# Designing a nanobody against PagR

The site on PagR, a transcriptional repressor from Planctomycetota, posed a problem of mixed chemistry. Valine, isoleucine, leucine, proline and cysteine offered nonpolar surface, but among them lay glutamines, a threonine and an aspartate. A binder had to cover the greasy patches without burying polar groups that had no partner.

Target sequence: MTKAVSKRPSKALIHQDNDQLAGMAWGIAHPVRVQILQILCTGDCCGCGQIVDCLPLAQSTVSQHLKILCKSGLVKAEQQGNRTIYSVDRDQLERLKTLVQTFDQVCVC

Starting nanobody (VHH): QVQLQESGGGLVQPGGSLRLSCAASGTNFGRSLFGWYRQAPGKERELVASIFYGNGAVYAESVEGRFTISRDNVKNTLYLQMNSLKPEDTAMYYCRDLITKSWGQGTQVTVSS

Folding the sequences together gives this model.
């Protein structure tokens, strides 16, 4: 899997972009996860319980979706006392926008 | 400041339909998230449907396929179309702005023969 970084030129960076785009796209490939992102973008829902209050879904279902979103890189989880606080990673959201725009820039049809 | 007013409840026979309305003011309606909740006698209040900007909706399993939540951003009005109503749907129905946590006063729906 991993090799010495000095032996991986700019192609390793390009390959990383595809993996990153695919991971983020997987994170939003479900309507519920898009809805969770919208909830988090309002700034009013930070914990799992607050997100569950906005959705007609069981807490375990919401928690599974949050785990997928965190793995995608689009959502950050931070421990604050005895509870976990979720937020959108704005840098990764901007990164996703940029990566998708690359297709638009090179697509001629 | 945020004001939510439900209407459209009533008495209906099993298998019938009702359309609930929720007029909203004092909110950034087009950018807010809304839900319809219900509370049957002796039960806890439950969220049955939610909707966000961009028209995505999620439904509780008990109402999926029978209820449709929608919004009119020109009229600042939230709707719940309820079809194939069952006695189990009898409840006080409330709209809620999920961002401000504001509640409406509720409208009664009674499904009985």
């Amino acid at each position: 899997m991993t090799k010495a970084v000095s032996k991986r030129p700019s192609k390793a960076l390009i390959h990383q972009d595809n993996d990153q785009l695919a991971g983020m796209a997987w994170g939003i490939a479900h309507p519920v996860r898009v809805q969770i992102l919208q909830i988090l973008c309002t700034g009013d829902c930070c914990g799992c319980g607050q997100i569950v209050d906005c959705l007609p879904l069981a807490q375990s279902t919401v928690s599974q979706h949050l785990k997928i979103l965190c793995k995608s890189g689009l959502v950050k989880a931070e421990q604050q006392g005895n509870r976990t606080i979720y937020s959108v990673d704005r840098d990764q959201l901007e990164r996703l926008k940029t990566l998708v725009q690359t297709f638009d820039q090179v697509c001629v049809c | 400041q945020v004001q939510l007013q439900e209407s459209g409840g009533g008495l209906v026979q099993p298998g019938g339909s009702l359309r609930l309305s929720c007029a909203a003011s004092g909110t950034n309606f087009g950018r807010s998230l809304f839900g319809w909740y219900r509370q049957a006698p002796g039960k806890e209040r439950e969220l049955v449907a939610s909707i966000f900007y961009g028209n995505g909706a999620v439904y509780a399993e008990s109402v999926e396929g029978r209820f449709t939540i929608s919004r009119d951003n020109v009229k600042n009005t939230l709707y719940l179309q309820m079809n194939s109503l069952k006695p189990e749907d009898t409840a006080m129905y409330y709209c809620r702005d999920l961002i401000t946590k504001s509640w409406g006063q509720g409208t009664q729906v009674t499904v009985s023969s």

Residues are numbered sequentially along each chain, without an antibody numbering scheme. The target's V32, V34, Q35, Q38, I39, C41, T42, D53 and C54 lay in helices, and L55, P56 and L57 in a loop.

The starting nanobody placed CDR2 against the target's glutamines and that loop. Elsewhere, its L33 (CDR1) met target I39, while L98 and I99 (CDR3) met target C54 and T42. From the framework, Y37 hydrogen-bonded to the backbone of target D53, and L47 covered target C54, L55 and P56.

All structures and binding outcomes here are predictions drawn from a model of the interface, not measurements. In each round, a script mutated the current lead, meaning the best nanobody so far, and the variant was compared with it.

## Round 1: Y53M and V58L

Together, the CDR2 mutations Y53M and V58L left predicted affinity about the same. The binder's Y53 had rested against target Q38 and hydrogen-bonded to it through its own backbone, while V58 had touched target V32, Q35, P56 and L57. The variant could not be placed reliably, so its contacts offered no explanation. The starting design remained the current lead.

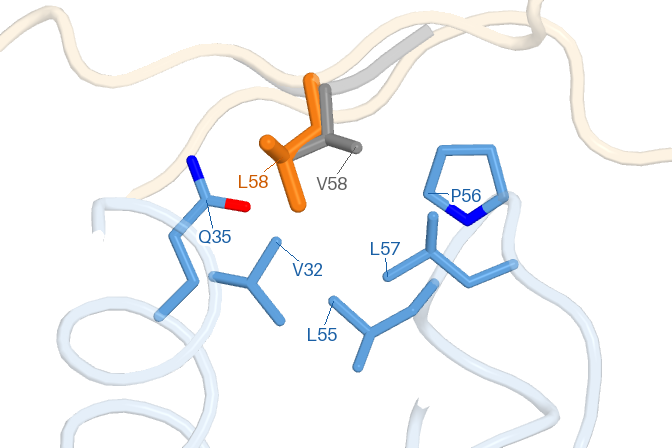
V58L beside target V32, Q35, L55, P56 and L57, with the old side chain gray, the new one orange and target residues blue. Throughout, dashed lines are the polar contacts of just the one model drawn; the discussion ignores those that don't recur across predictions.

## Round 2: F52G

F52G brought a large predicted gain and became the current lead. The binder's phenylalanine had lain against target Q35 and Q38, which glycine hardly reached. However, the binder's Y53 now also met target T42, and V58 added target L55. Removing the ring may have relieved crowding against the glutamines and let CDR2 settle, perhaps helped by glycine's flexible backbone.

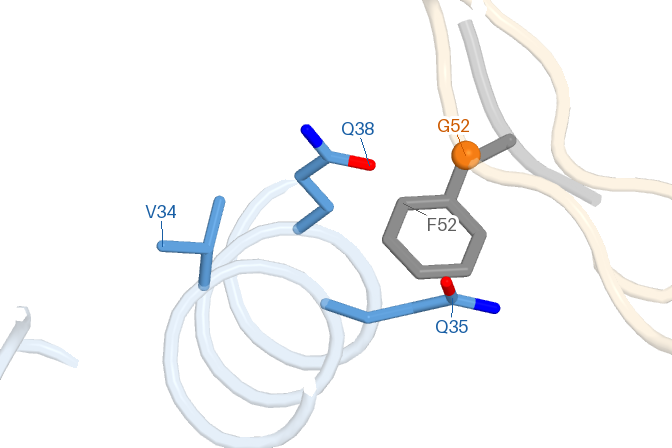
F52G with target V34, Q35 and Q38.

## Round 3: Y53H

With Y53H, the design scored level with the current lead, which was retained. Histidine kept the binder's backbone hydrogen bond to target Q38 and still leaned on that residue. It lost tyrosine's bond to the Q38 backbone and exchanged packing against target T42 for a hydrogen bond. The smaller, more polar ring seemed an even trade.

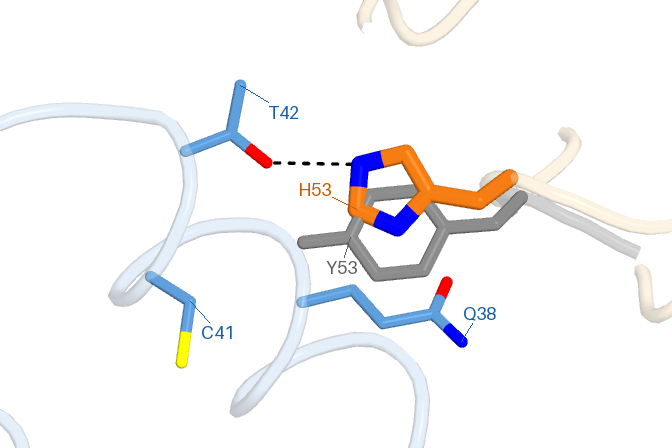
Y53H near target Q38, C41 and T42.

## Round 4: S50F

S50F, in CDR2, made the nanobody far less likely to bind, by the model, and was discarded. The binder's serine had hydrogen-bonded to target Q35 and to the backbone of target C54, bridging two parts of the site. No dependable pose emerged for the variant. Phenylalanine has no hydroxyl to make those bonds, and its ring was probably too large for the space.

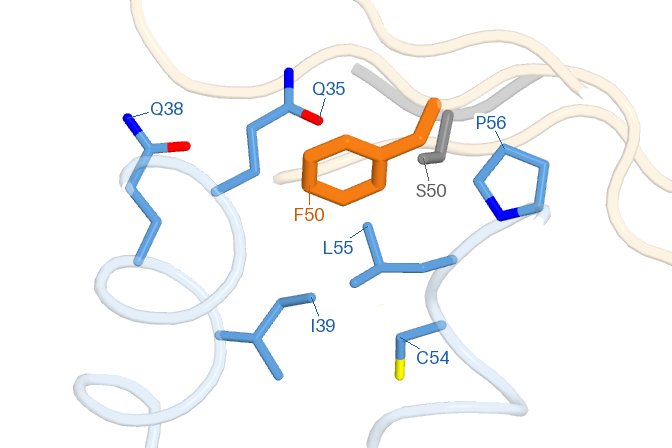
S50F among target Q35, Q38, I39, C54, L55 and P56.

## Round 5: S50N and G56P

Predicted affinity was lower with S50N and G56P, and neither was kept. Asparagine preserved serine's hydrogen bonds to target Q35 and the C54 backbone. Proline, replacing a CDR2 glycine that only grazed Q35, gained packing and a backbone hydrogen bond there. Yet the binder's L33 lost target I39, and V58 lost target L55. Either the larger amide or the stiffer loop could have shifted the fit.

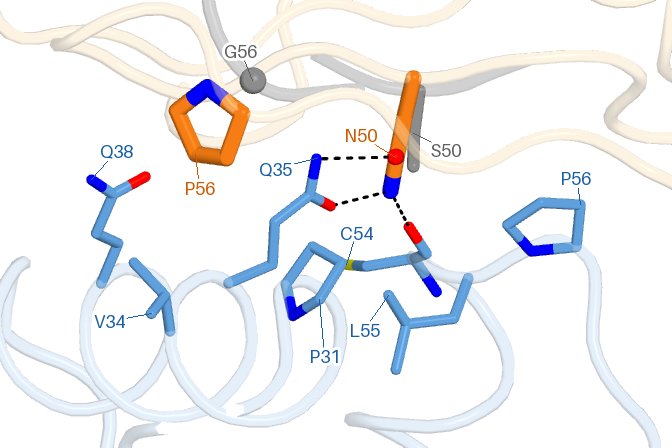
S50N and G56P with target P31, V34, Q35, Q38, C54, L55 and P56.

## Round 6: S50G and V58L

The pairing of S50G and V58L scored below the current lead and was dropped. Glycine gave up the serine's hydrogen bonds to target Q35 and C54. Leucine held on to target V32, Q35 and P56 but no longer reached L55 or L57. A new salt bridge between binder R96 and target D53 apparently did not compensate, though the cost could not be divided between the mutations.

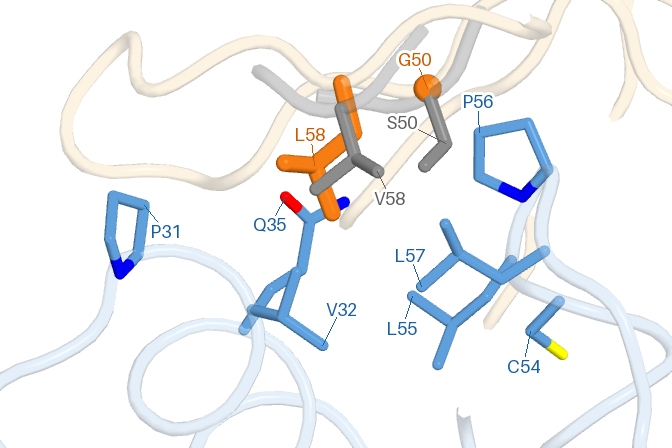
V58L and S50G alongside target P31, V32, Q35, C54, L55, P56 and L57.

## Round 7: G52L and Y53R

A large predicted loss followed G52L and Y53R, so the current lead stood. Leucine restored bulk where the binder's glycine had left room beside target Q35 and Q38. Arginine put a flexible, charged chain where tyrosine had covered target Q38 and T42. Either could have disturbed the fit, and the modelled pose was too uncertain to show how.

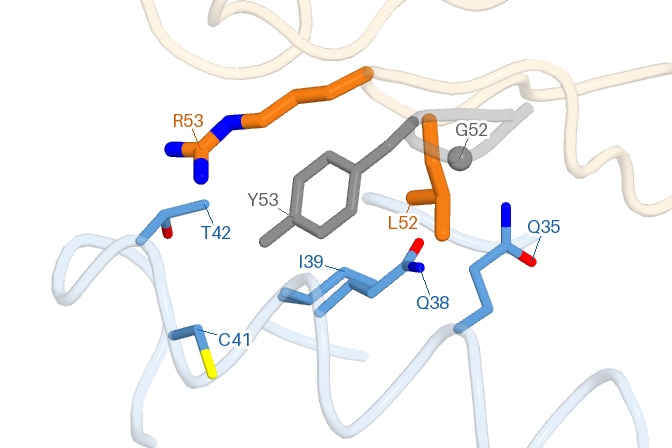
Y53R and G52L with target Q35, Q38, I39, C41 and T42.

## Round 8: V58Y

V58Y scored far below the current lead and was set aside. The binder's valine had nestled among target V32, Q35, L55, P56 and L57, a mostly nonpolar patch suited to a compact aliphatic group. The model found no convincing placement for the variant. A long, rigid tyrosine probably could not fit without pushing the chains apart.

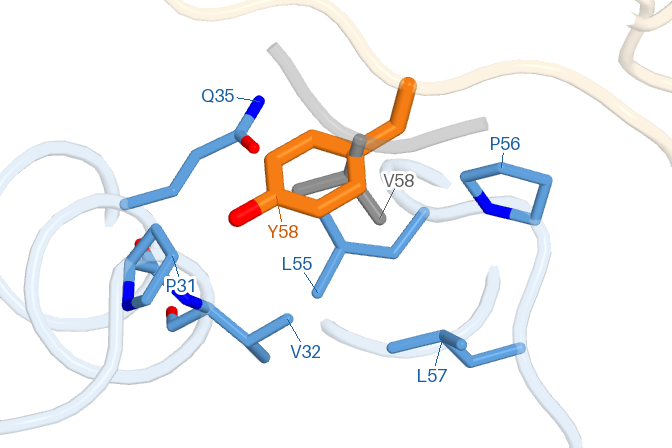
V58Y beside target P31, V32, Q35, L55, P56 and L57.

## Round 9: L98K

Predicted affinity was much lower with the CDR3 mutation L98K, which was rejected. Like leucine, lysine lay against target C54, and it added a hydrogen bond to that residue's backbone. The binder's G56 gained a backbone bond to target Q35, while Y37 lost its bond to target D53. The new bonds may not have repaid the cost of drawing a charge out of water onto a nonpolar contact.

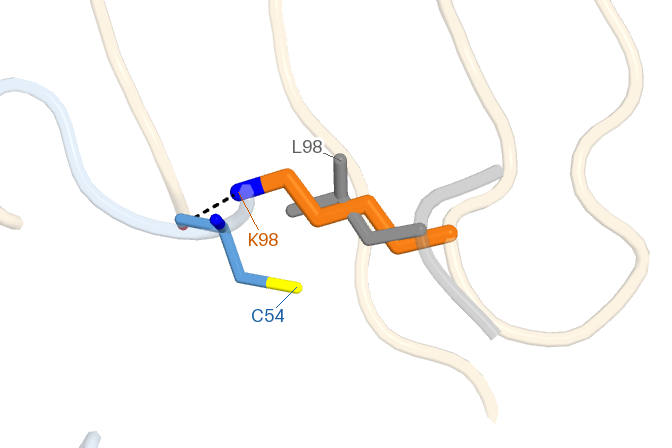
L98K against target C54.

## Round 10: L98A

L98A left the design less likely to bind, by the model, and was not carried forward. Alanine scarcely reached target C54, which leucine had covered, and the binder's S50 lost its hydrogen bond to the C54 backbone. The leucine's bulk therefore seemed useful, possibly steadying that neighboring bond, although shortening it cost less than introducing lysine had.

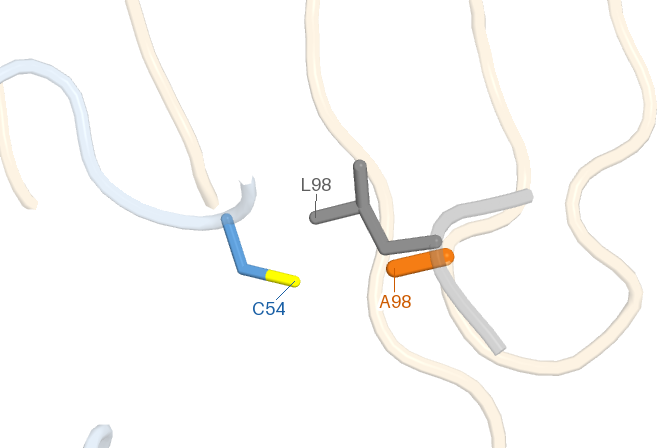
L98A next to target C54.

## Round 11: S50L and Y53R

Combining S50L with Y53R produced a large predicted loss, and the current lead was unchanged. Leucine could not supply the serine's hydrogen bonds to target Q35 and C54, and arginine removed the ring that had lain on target Q38 and T42. No trustworthy pose was obtained. The result echoed S50F, but Y53R was never tried alone and its share stayed unknown.

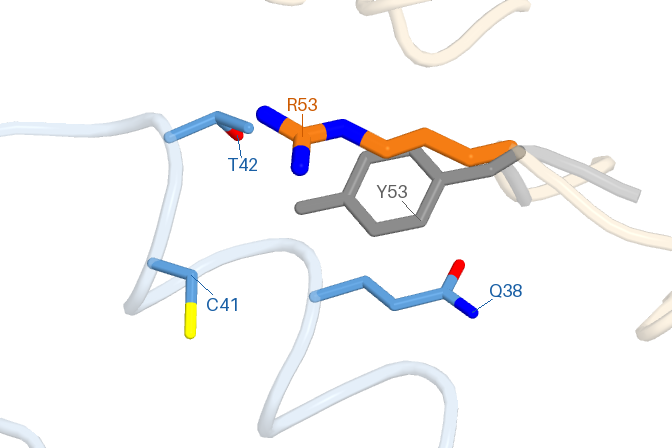
Y53R near target Q38, C41 and T42, with the variant overlaid on the earlier design's pose.

## Round 12: G54L

Predicted affinity was higher with the CDR2 mutation G54L, which joined F52G in the current lead. The binder's glycine had made no consistent contact with the target. Leucine settled against target Q38 and hydrogen-bonded to it through its own backbone. Glutamine has a nonpolar stem and a polar tip, and this arrangement plausibly served both.

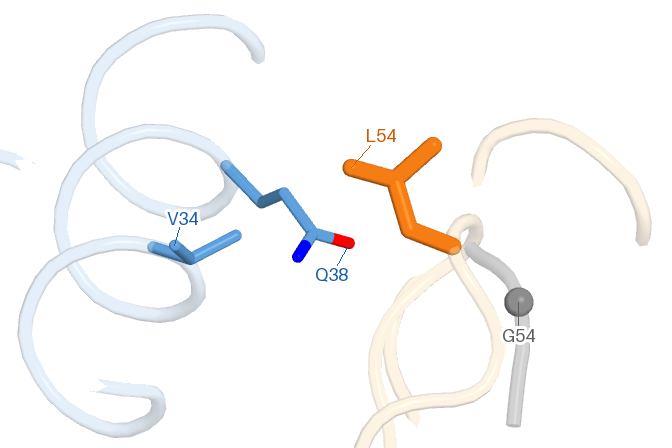
G54L with target V34 and Q38.

## Round 13: L98E

With L98E, the nanobody became much less likely to bind, by the model, and the mutation was dropped. Glutamate still touched target C54 as leucine had, so the contacts alone did not explain the loss. Partly burying a carboxylate near target D53 may have been costly. Taken with L98K, this suggested that the position tolerated neither sign of charge.

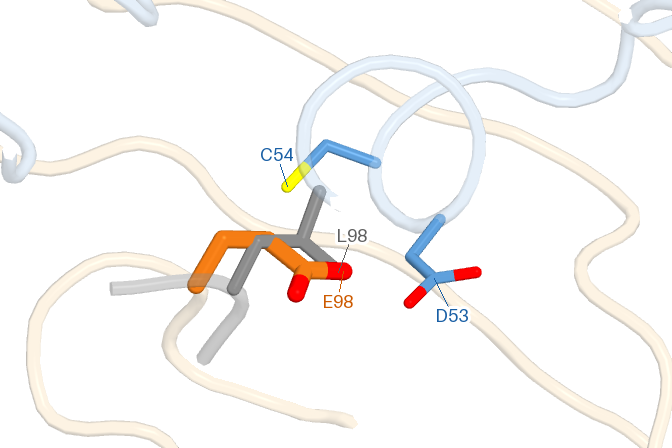
L98E near target D53 and C54.

## Round 14: Y53K

The Y53K variant scored far below the current lead and was discarded. Lysine retained the binder's backbone hydrogen bond to target Q38 and its contact with target T42, but lost tyrosine's packing on Q38. A thin, charged chain was probably a poor substitute for a flat ring on this uncharged stretch of helix.

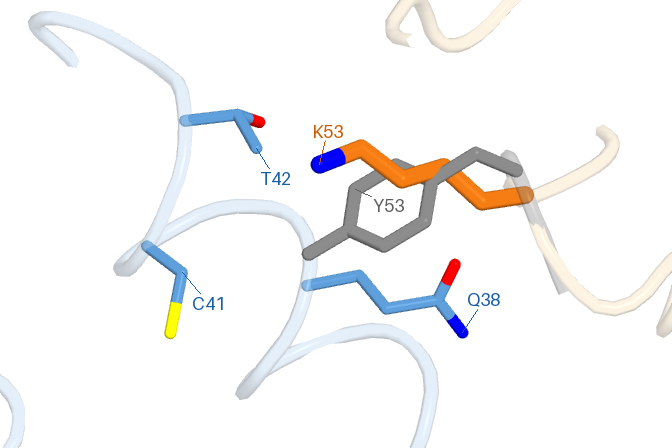
Y53K beside target Q38, C41 and T42.

## Round 15: Y53T and V58I

Y53T and V58I together gave a predicted loss, and neither was adopted. Threonine added a hydrogen bond to target Q38 but gave up tyrosine's packing on Q38 and T42. Isoleucine gained target Q35 and lost L57. The binder's L33 also gained Q35, but its L54 came away from Q38 and its S50 lost the bond to target C54. The grip of CDR2 seemed to have loosened overall.

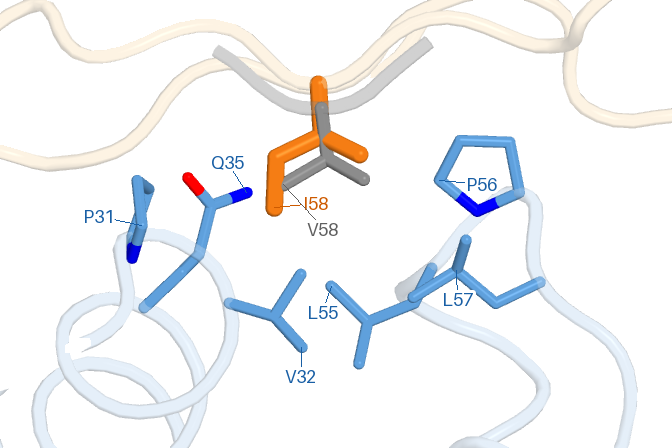
V58I with target P31, V32, Q35, L55, P56 and L57.

## Round 16: I51S and Y53F

With I51S and Y53F, the design scored above the current lead and replaced it. Binder position 51, in CDR2, only brushed target Q35 before and after. Phenylalanine kept tyrosine's contacts with target Q38 and T42 and extended to C41, which plausibly suited a ring without a hydroxyl. The binder's S50 gained a backbone hydrogen bond to Q35, while Y37 lost its bond to target D53. Serine might have helped by reshaping the loop, so neither mutation could be credited alone.

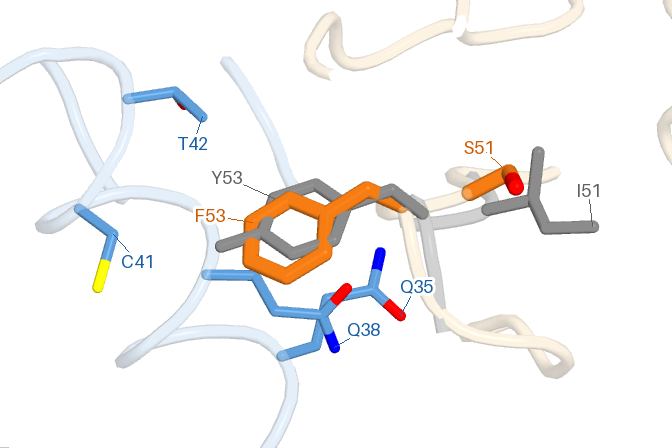
Y53F and I51S with target Q35, Q38, C41 and T42.

## Round 17: V58I

On its own, V58I made no real difference to predicted affinity, and valine stayed. Isoleucine preserved valine's contacts with target V32, Q35, L55, P56 and L57 and also reached P31. The binder's Y37 regained its bond to the target D53 backbone. The patch apparently accepted an extra carbon without rewarding it. This hinted that Y53T had driven the loss in round 15, although the background differed.

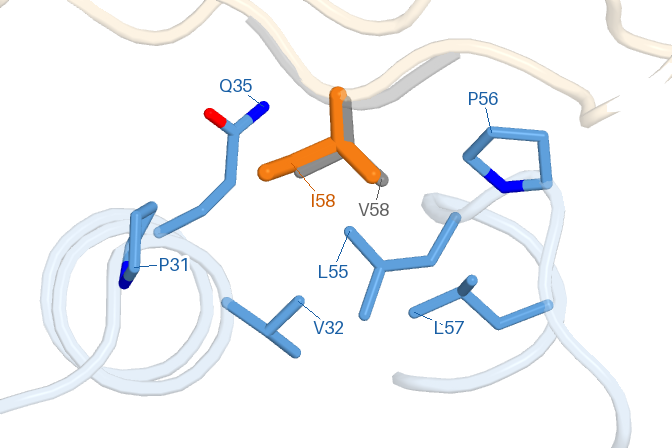
V58I among target P31, V32, Q35, L55, P56 and L57.

## Round 18: S50H

S50H led to a large predicted loss and was not kept. Histidine still hydrogen-bonded to target Q35 and now pressed against Q35, I39 and L55, but serine's bond to the target C54 backbone and its own backbone bond to Q35 disappeared. The binder's G56 gained a backbone bond to Q35, while V58 lost target V32. Even a polar ring was probably too bulky here.

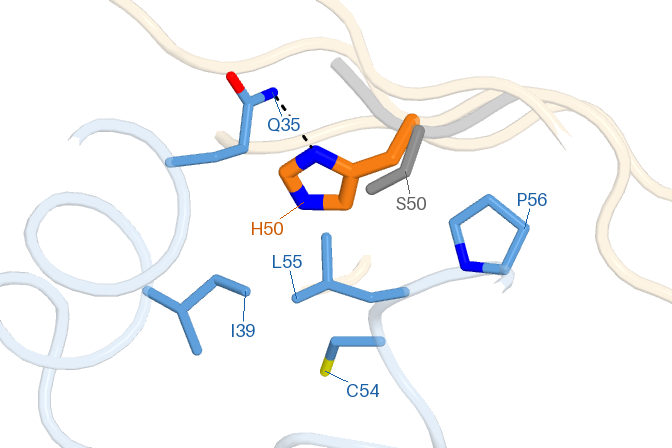
S50H with target Q35, I39, C54, L55 and P56.

## The final design

The best design came from round 16 and carried I51S, F52G, Y53F and G54L, all in CDR2. Its predicted affinity was much higher than the starting nanobody's, and the modelled interface was of moderate confidence.

Final sequence: QVQLQESGGGLVQPGGSLRLSCAASGTNFGRSLFGWYRQAPGKERELVASSGFLNGAVYAESVEGRFTISRDNVKNTLYLQMNSLKPEDTAMYYCRDLITKSWGQGTQVTVSS

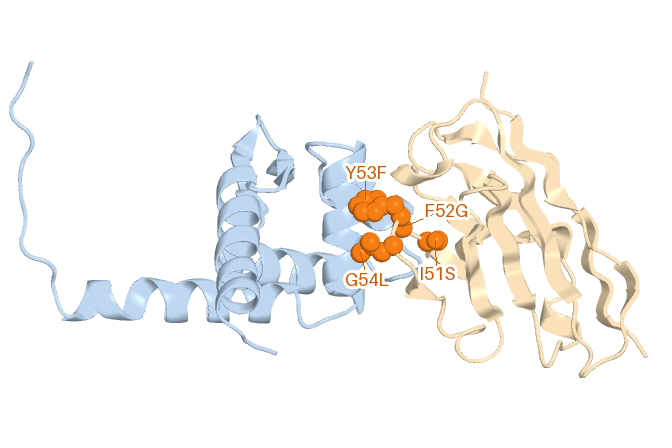
The whole final complex, with the target pale blue, the binder pale orange and side chains that differ from the start shown as orange spheres.

## What this target wants from a binder

The predictions favored a CDR2 fitted closely around target Q35 and Q38. At binder position 50 they preferred a small hydroxyl bridging Q35 and the target C54 backbone, and every variant that replaced serine scored lower. Glycine suited position 52. Position 53 did well with an uncharged ring over target Q38 and T42, and leucine at 54 added both packing and a backbone hydrogen bond to Q38.

Nonpolar side chains completed the modelled interface: valine or isoleucine at binder position 58 against target V32 and the L55 to L57 loop, and leucine at 98 against target C54. The binder's L33, L47 and I99 also made contact, but were never varied.

The model disfavored rings at binder positions 50 and 52, tyrosine at 58, lysine at 53, and charge or truncation at 98. An added hydrogen bond or salt bridge did not by itself raise predicted affinity, and several variants that gained one while losing existing contacts scored lower.